# Shaping a nanobody against bacterial RadA

The target, from the DNA repair protein RadA: MTASLEGSRPLLLEVQALLAAAFGNPRRTCVGVDPVRLAMLLAVLDRHAGVFALDQDVFVNAVGGMRLGEPASDLAVLLAVASSHRRQPLPPGLCVFGEVGLTGELRPAPRSDARLSEAARLGMKRVLLPTGPKQHALSARKLKDQLGVDVRLARNVGEALELAFG

The starting nanobody: EVQLVESGGGVVQPGGSLRLSCAASGSISNFKLLAWYRQAPGKQRELVALIDEDGKIESADSVKGRFTISRVNAKDTVYLQMNSLRPEDTALYYCYMVLKENDEYLDYWGQGTLVTVSS

Predicted complex (target, then binder):
């Protein structure tokens, strides 16, 4: 799950990915996901996370016919691809958001506090997002204490993978 | 079905330049993504450069400042200008495109053109 902005209010959207061995040139099929972001995320996974998907067919779908058009959905797409590659499901009730850079760094999404609050309101059990200012870390602790939401912060894709699957 | 044909590869000395071309059999004005990948012997295919529908360019760190991706829609052609070539740039270079067709994105690969950088 990821929280995407529609106007002033975040919406929770599900991202699914399936990887399969390619015979010949690998195919990329995107439904509701930006193929440019997918191309960049596959390169990041290969170079910085040891996930070698560039030789596999990749299918990515934003469930429910919605469109993920912002970079804040990068982390969700990246983790969905990694989950399929490892053949290991992500935990139920996990919500993620954040921009992924070409060097493997994670960048905070705009209005991260609004996205966190919406994930909590809709019953997500764990939220994984980029490390931001110290105030974000303090807000994460308050949300865990007040609402029981497990908030995890990551600086890079390697940490995000450990926190998502660990 | 769109077909992609690369050309312009060859043998060049270190420090030299080459311009690769990729001609599409159909219009690329509806492109979502235009890209070049390369595959060195014994290595996996890697992204070299891409250009999105808004004209934003991203390049691998190993080629930044040396390689420039561009396009000419009237010729349905994408280019890779390669300057200051190094032996590690030796690879088979593939053209890759994602085109929007009837509310779907379809991806296409070229056959590759070989670039050899040696003294």
């Amino acid at each position: 799950m990821t929280a995407s902005l529609e106007g002033s209010r975040p919406l929770l959207l599900e991202v699914q990915a399936l990887l399969a061995a390619a015979f010949g040139n690998p195919r990329r099929t995107c439904v509701g996901v930006d193929p440019v972001r997918l191309a960049m995320l596959l390169a990041v996974l290969d170079r910085h996370a040891g996930v070698f998907a560039l030789d596999q067919d990749v299918f990515v779908n934003a469930v429910g016919g919605m469109r993920l058009g912002e970079p804040a959905s990068d982390l969700a797409v990246l983790l969905a691809v990694a989950s399929s590659h490892r053949r290991q499901p992500l935990p139920p009730g996990l919500c993620v958001f954040g921009e992924v850079g070409l060097t493997g760094e994670l960048r905070p999404a705009p209005r991260s506090d609004a996205r966190l609050s919406e994930a909590a309101r809709l019953g997500m059990k764990r939220v994984l997002l980029p490390t931001g200012p110290k105030q974000h870390a303090l807000s994460a602790r308050k949300l865990k204490d007040q609402l029981g939401v497990d908030v995890r912060l990551a600086r890079n894709v390697g940490e995000a993978l450990e926190l998502a699957f660990g | 079905e769109v077909q992609l044909v690369e050309s312009g590869g060859g043998v060049v000395q270190p420090g030299g330049s080459l311009r690769l071309s990729c001609a599409a059999s159909g219009s690329i004005s509806n492109f979502k993504l235009l890209a070049w990948y390369r595959q060195a012997p014994g290595k996996q295919r890697e992204l070299v450069a891409l250009i999105d529908e808004d004209g934003k360019i991203e390049s691998a760190d190993s080629v930044k400042g040396r390689f420039t991706i561009s396009r000419v829609n009237a010729k349905d052609t994408v280019y890779l200008q390669m300057n200051s070539l190094r032996p590690e740039d030796t690879a088979l270079y593939y053209c890759y495109m994602v085109l929007k067709e009837n509310d779907e994105y379809l991806d296409y690969w070229g056959q590759g053109t070989l670039v050899t950088v040696s003294s």

The target site combines a loop and strand (N25 to C30), a helical stretch (P35 to R47), and loops carrying F52, L54, D55, L102 and T103. Numbering runs sequentially along each chain, without an antibody scheme.

Every structure here, and every gain, loss or tie, is computed rather than measured. All mutations are in the binder, and each mutant is built on and compared with the running best. Initially that is the starting nanobody, which has no reliable placement on RadA.

## 1. What do L33->T, L50->G and Y96->R do together?

This mutant is a poorer predicted binder. It replaces hydrophobic side chains in all three binding loops, CDR1, CDR2 and CDR3. Neither design docks convincingly, so contacts cannot explain the drop.

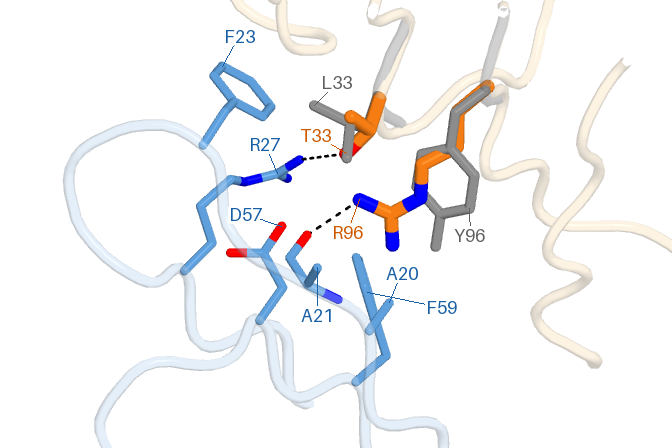
L33->T and Y96->R, with the old binder overlaid on the new pose, old side chains gray, new ones orange, and target residues including F23, R27 and D57 blue. The close-ups each come from a single predicted structure, whose polar contacts are dashed; the text counts only contacts that most of the models share.

## 2. How does L106->V fare?

Computed binding goes up, and the mutant becomes the running best. The nanobody now takes a defined position, with V106 in CDR3 resting against target N25 and R27. Valine favors an extended backbone, which may help CDR3 lie along the target strand.

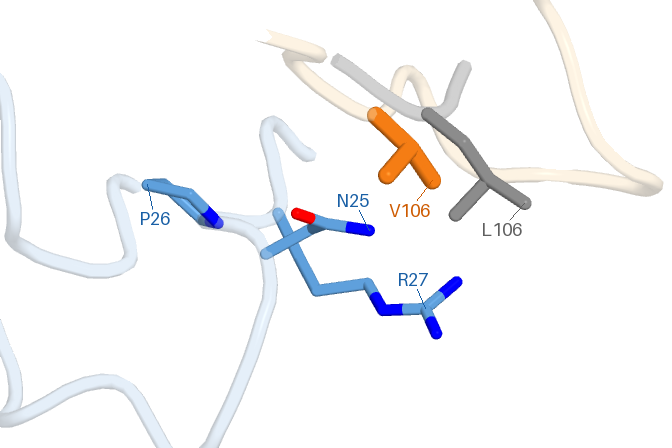
L106->V beside target N25, P26 and R27, with the old binder overlaid on the new pose.

## 3. What follows from Y105->L, D107->I and Y108->F?

The mutant ranks far lower. In the running best, CDR3 residues Y105 and D107 form backbone hydrogen bonds with target R28 and P26, respectively. The Y105 ring lies against target R28, C30 and P35, while binder Y108 meets target N25. The mutant has no dependable pose, and no single mutation can be blamed.

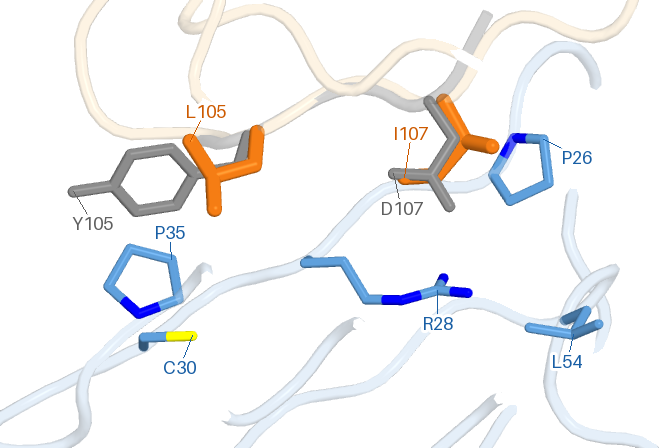
Y105->L and D107->I with target P26, R28, C30 and P35.

## 4. What does D52->R do in CDR2?

It is predicted to impair binding severely. Binder D52 sits against target V36, and with arginine the placement becomes uncertain. A long, positive side chain may fit badly beside a helix that carries the target's own R37.

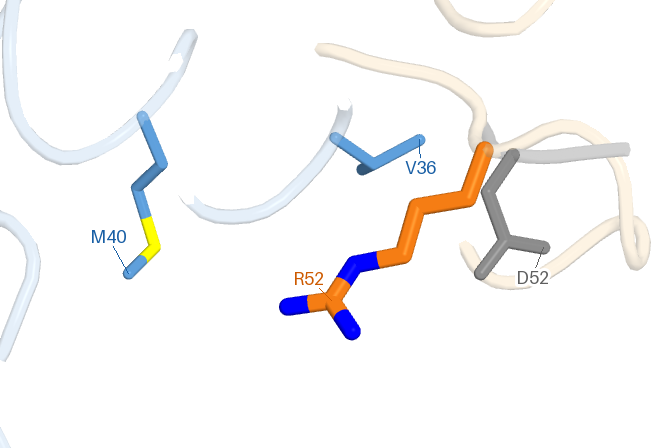
D52->R with target V36 and M40.

## 5. What about D52->E, S59->K and Y96->L?

Computed binding goes down sharply, and no clear pose remains. Beforehand, binder D52 contacts target V36, while S59 in CDR2 and Y96 in CDR3 only graze target L102 and A39, respectively. Glutamate keeps the charge at 52 but adds length; its effect cannot be separated from the others.

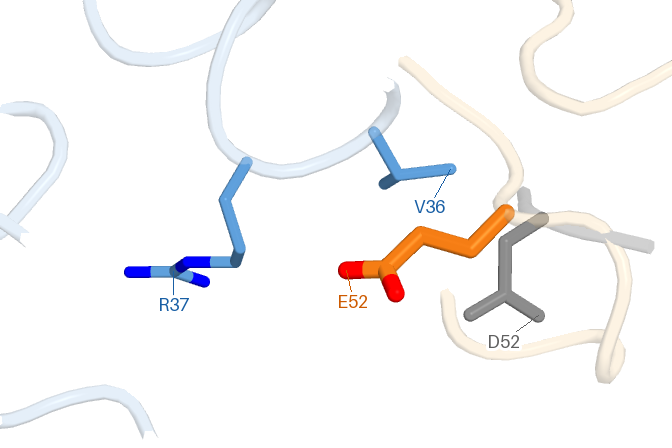
D52->E with target V36 and R37.

## 6. How does E104->D compare?

It gives a better predicted binder and is carried forward. In CDR3, E104 lies against target R27 and forms a salt bridge with it, whereas the shorter D104 hydrogen-bonds to target T29. A short polar contact with the strand may suit this position better than a flexible charge pair.

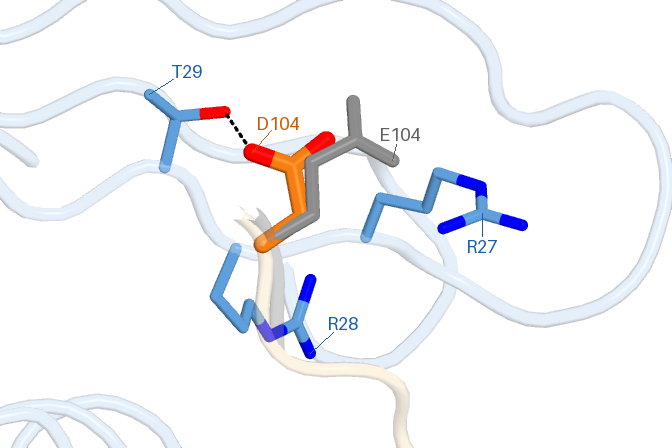
E104->D with target R27, R28 and T29.

## 7. What comes of Y105->L, D107->E and Y108->W?

This mutant is predicted to bind far more weakly. The original CDR3 residues line target N25, P26 and R28, and their replacements leave the docking unresolved. Keeping a negative charge at 107 and a ring at 108 is not enough in this combination.

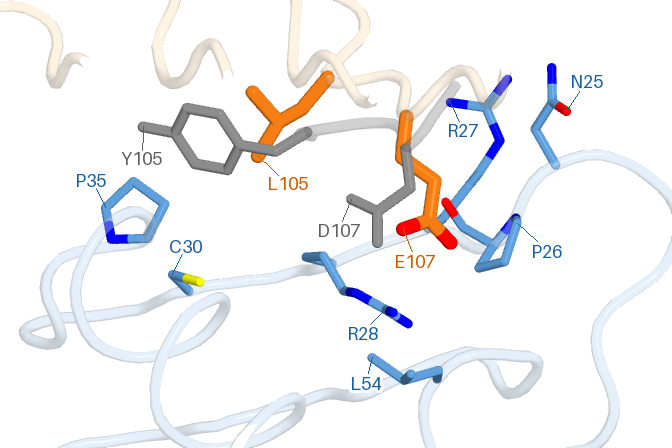
Y105->L and D107->E overlaid on the earlier pose, with target P26, R28, C30 and P35.

## 8. Where do Y105->Q, V106->E and Y108->N lead?

They yield a much poorer predicted binder with no settled position. Three CDR3 side chains that cover target N25, R27, R28, C30 and P35 all become more polar. Lost nonpolar packing is a plausible cause.

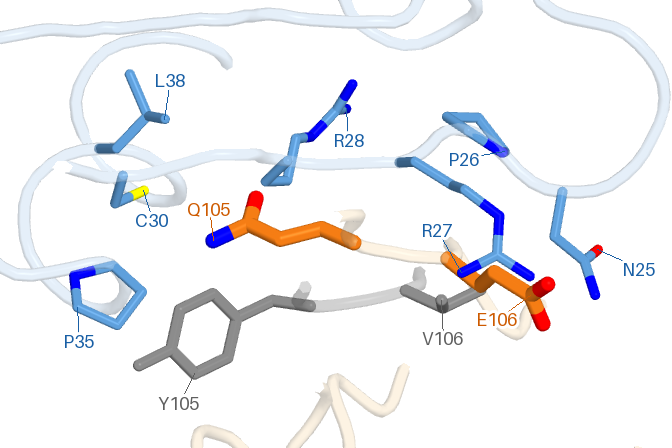
Y105->Q and V106->E overlaid on the earlier pose, with target N25, R27, R28 and P35.

## 9. What happens with S59->T, D104->N and Y105->S?

Computed binding falls steeply, and the mutant cannot be placed reliably. Binder S59 only brushes target L102, but D104 bonds to target T29 and Y105 spans the target's strand and helix. Serine cannot fill a tyrosine's space, which may matter, though the mutations are not tested separately.

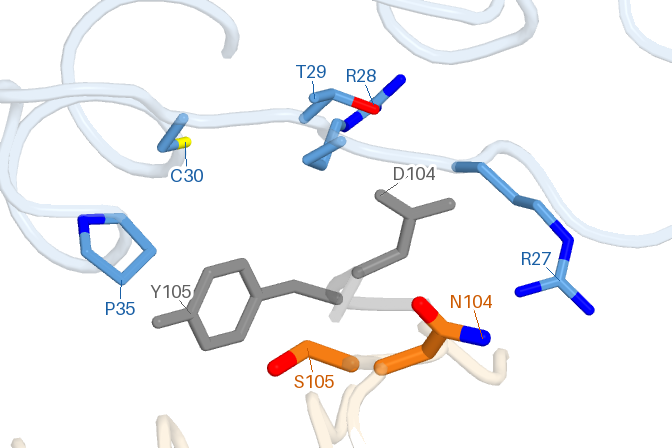
Y105->S and D104->N overlaid on the earlier pose, with target R28, T29, C30 and P35.

## 10. How do L33->V, D104->Y and Y105->F perform?

The combination ranks far lower and lacks a trustworthy pose. Binder L33 has only glancing contact with target V36 and A39. Phenylalanine preserves the ring at 105, so its missing hydroxyl, the bulky tyrosine facing target T29, or the valine at 33 could be responsible.

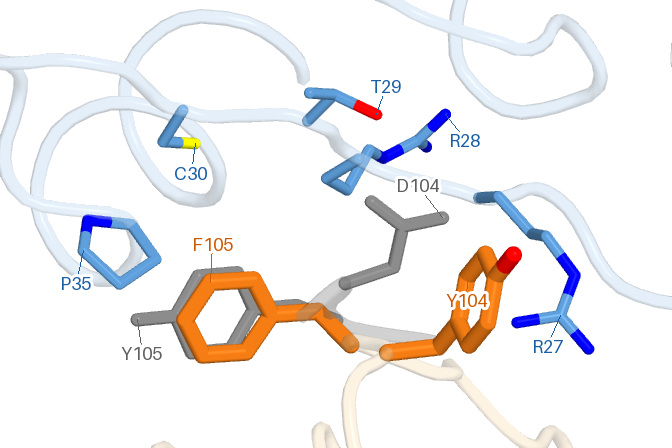
Y105->F and D104->Y overlaid on the earlier pose, with target R28, T29, C30 and P35.

## 11. What is the effect of E58->Y?

The mutation is predicted to impair binding greatly. In this running best, E58 in CDR2 forms a salt bridge with target R37. Neutral tyrosine cannot replace that pairing, which may be why the pose becomes uncertain.

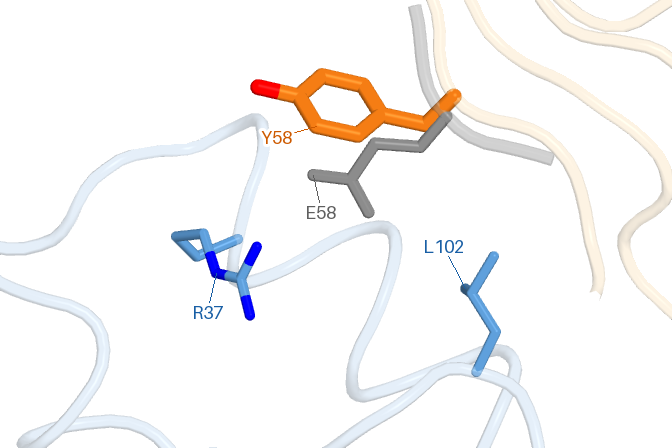
E58->Y overlaid on the earlier pose, with target R37 and L102.

## 12. What does Y105->R do alone?

Computed binding goes down a long way. Binder R105 gives up tyrosine's contacts with target R28, C30 and P35, and instead hydrogen-bonds to the backbone of target N25 and P26, close to the like-charged R27.

The nanobody shifts. Its K32, L33 and Y37 gain contacts with target V36, M40 and F52, while its framework loses contacts with target A43, R47 and L54. This suggests that Y105 helps position the whole binder.

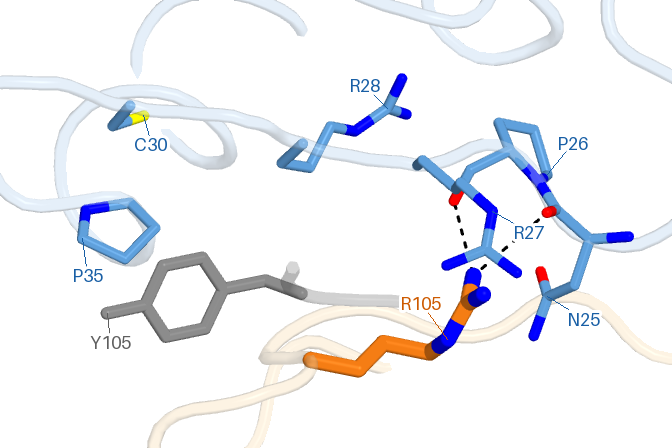
Y105->R with target N25, P26, R27, R28, C30 and P35.

## 13. What results from L33->A, E53->S and D107->V?

The mutant is predicted to bind more tightly and becomes the running best. In CDR3, V107 gives up aspartate's salt bridge with target R28 but keeps the backbone bond to target P26 and nestles against both residues. Valine may suit proline's ring and arginine's hydrocarbon stem.

Binder A33 only skims target V36, and position 53 makes no lasting contact before or after. In the framework, Y37 gains contact with target L54, and W109 hydrogen-bonds to target D55. The credit belongs to the three mutations as a set.

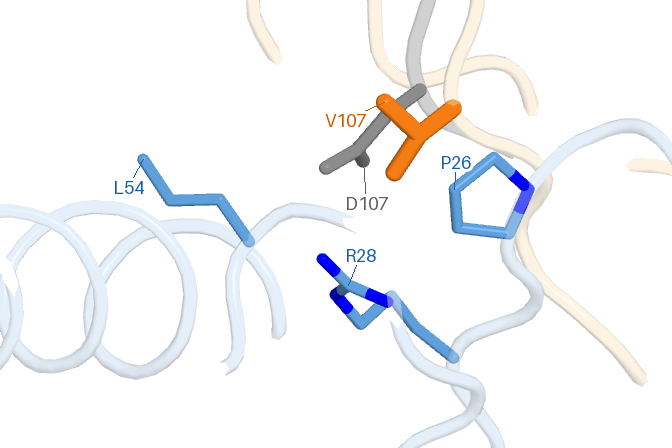
D107->V with target P26, R28 and L54.

## 14. How does D52->R fare in this background?

It makes a much poorer predicted binder. Like the aspartate, binder R52 touches target V36, but it brings a positive charge close to target R37. Repulsion would fit both tests of this mutation.

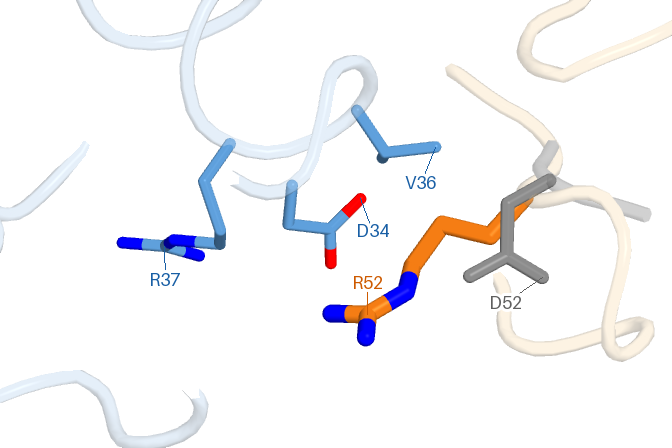
D52->R with target D34, V36 and R37.

## 15. And Y105->R in this background?

The mutant ranks far lower, this time without a credible pose. Binder Y105 still lies on target R28, C30 and P35 in the running best, and a flexible positive side chain seems a poor substitute beside the target's arginines.

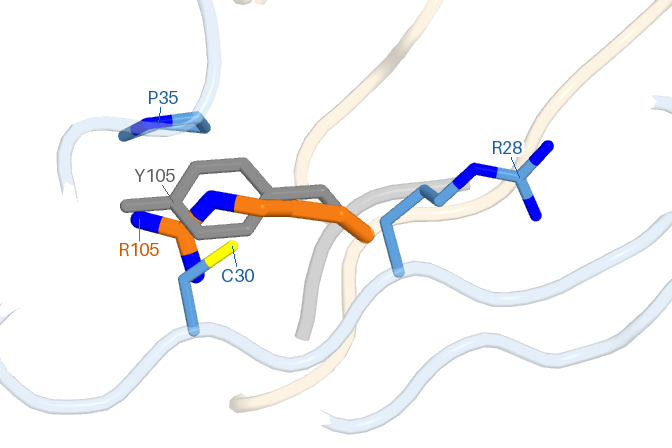
Y105->R with target R28, C30 and P35.

## 16. What does E58->Y do here?

Computed binding is essentially unchanged, and the running best stays. Binder E58 now leans on target M40 instead of pairing with target R37, and tyrosine makes the same contact. Having no salt bridge to lose may explain the contrast with mutant 11.

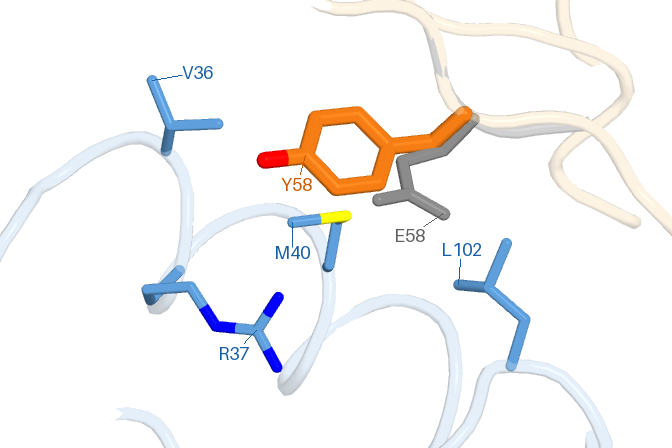
E58->Y with target V36, R37, M40 and L102.

## 17. How does L50->V compare?

This mutant is predicted to bind much more weakly. In CDR2, L50 lightly touches target V36 and M40, whereas V50 sits against M40. Binder E58 regains its salt bridge with target R37, but binder Q44 loses its backbone hydrogen bond to target R47. These mixed changes do not readily explain so large a drop.

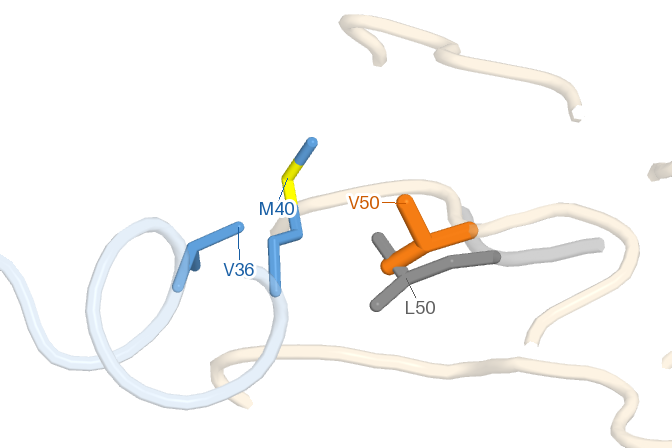
L50->V with target V36 and M40.

## 18. What does K32->E do in CDR1?

Computed binding goes down. Binder K32 only grazes target P35 and V36, while E32 rests against P35. Placing a carboxylate on a nonpolar surface may be costly, though the contacts leave the cause open.

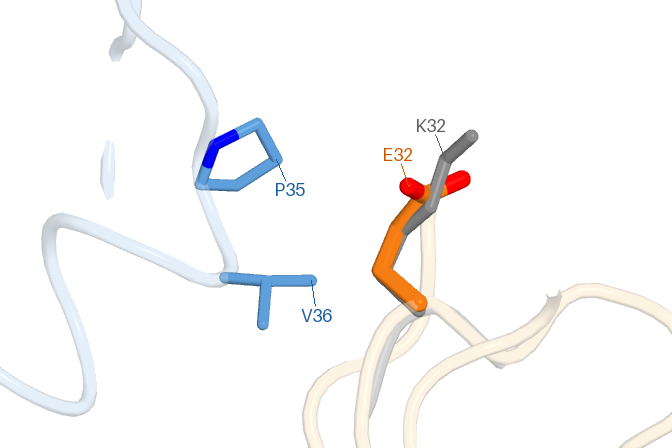
K32->E with target P35 and V36.

## The overall best design

Mutant 13 ranks highest, far above the start, and has a confidently predicted interface. It carries L33->A, E53->S, E104->D, L106->V and D107->V.

Its sequence: EVQLVESGGGVVQPGGSLRLSCAASGSISNFKALAWYRQAPGKQRELVALIDSDGKIESADSVKGRFTISRVNAKDTVYLQMNSLRPEDTALYYCYMVLKENDDYVVYWGQGTLVTVSS

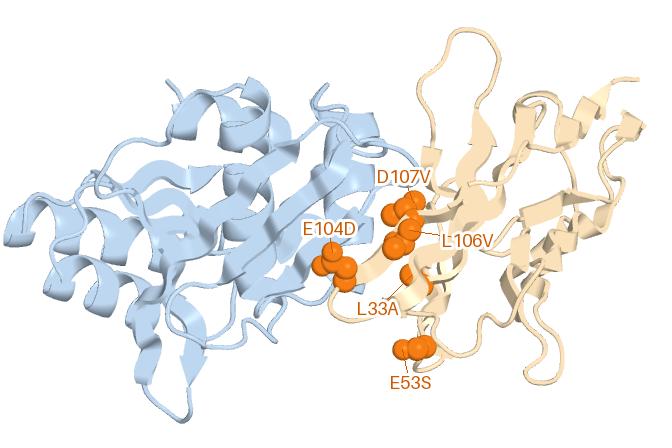
The final complex, with the target pale blue, the binder pale orange and side chains that differ from the start as orange spheres.

## What RadA wants from a binder

The predictions favor a CDR3 that runs along the target's loop and strand, with backbone bonds from binder positions 105 and 107. They favor a short aspartate at 104 for target T29, tyrosine at 105 across target R28, C30 and P35, and compact valine at 106, which joins binder Y108 against target N25. Valine also fits at 107, although it is tested only in combination.

Along the helix, the predictions favor keeping binder K32, L50 and D52, while position 58 accepts glutamate or tyrosine in the final background. The framework adds modelled contacts that no mutation probes. Its Y37, L47 and W109 cover nonpolar target A43, L54 and L102, its R45 pairs with target D46 and D55, and its E46 pairs with target R47.

The predictions disfavor arginine at binder positions 52 or 105, valine at 50 and glutamate at 32. Every mutant that replaces Y105, alone or in combination, ranks far lower.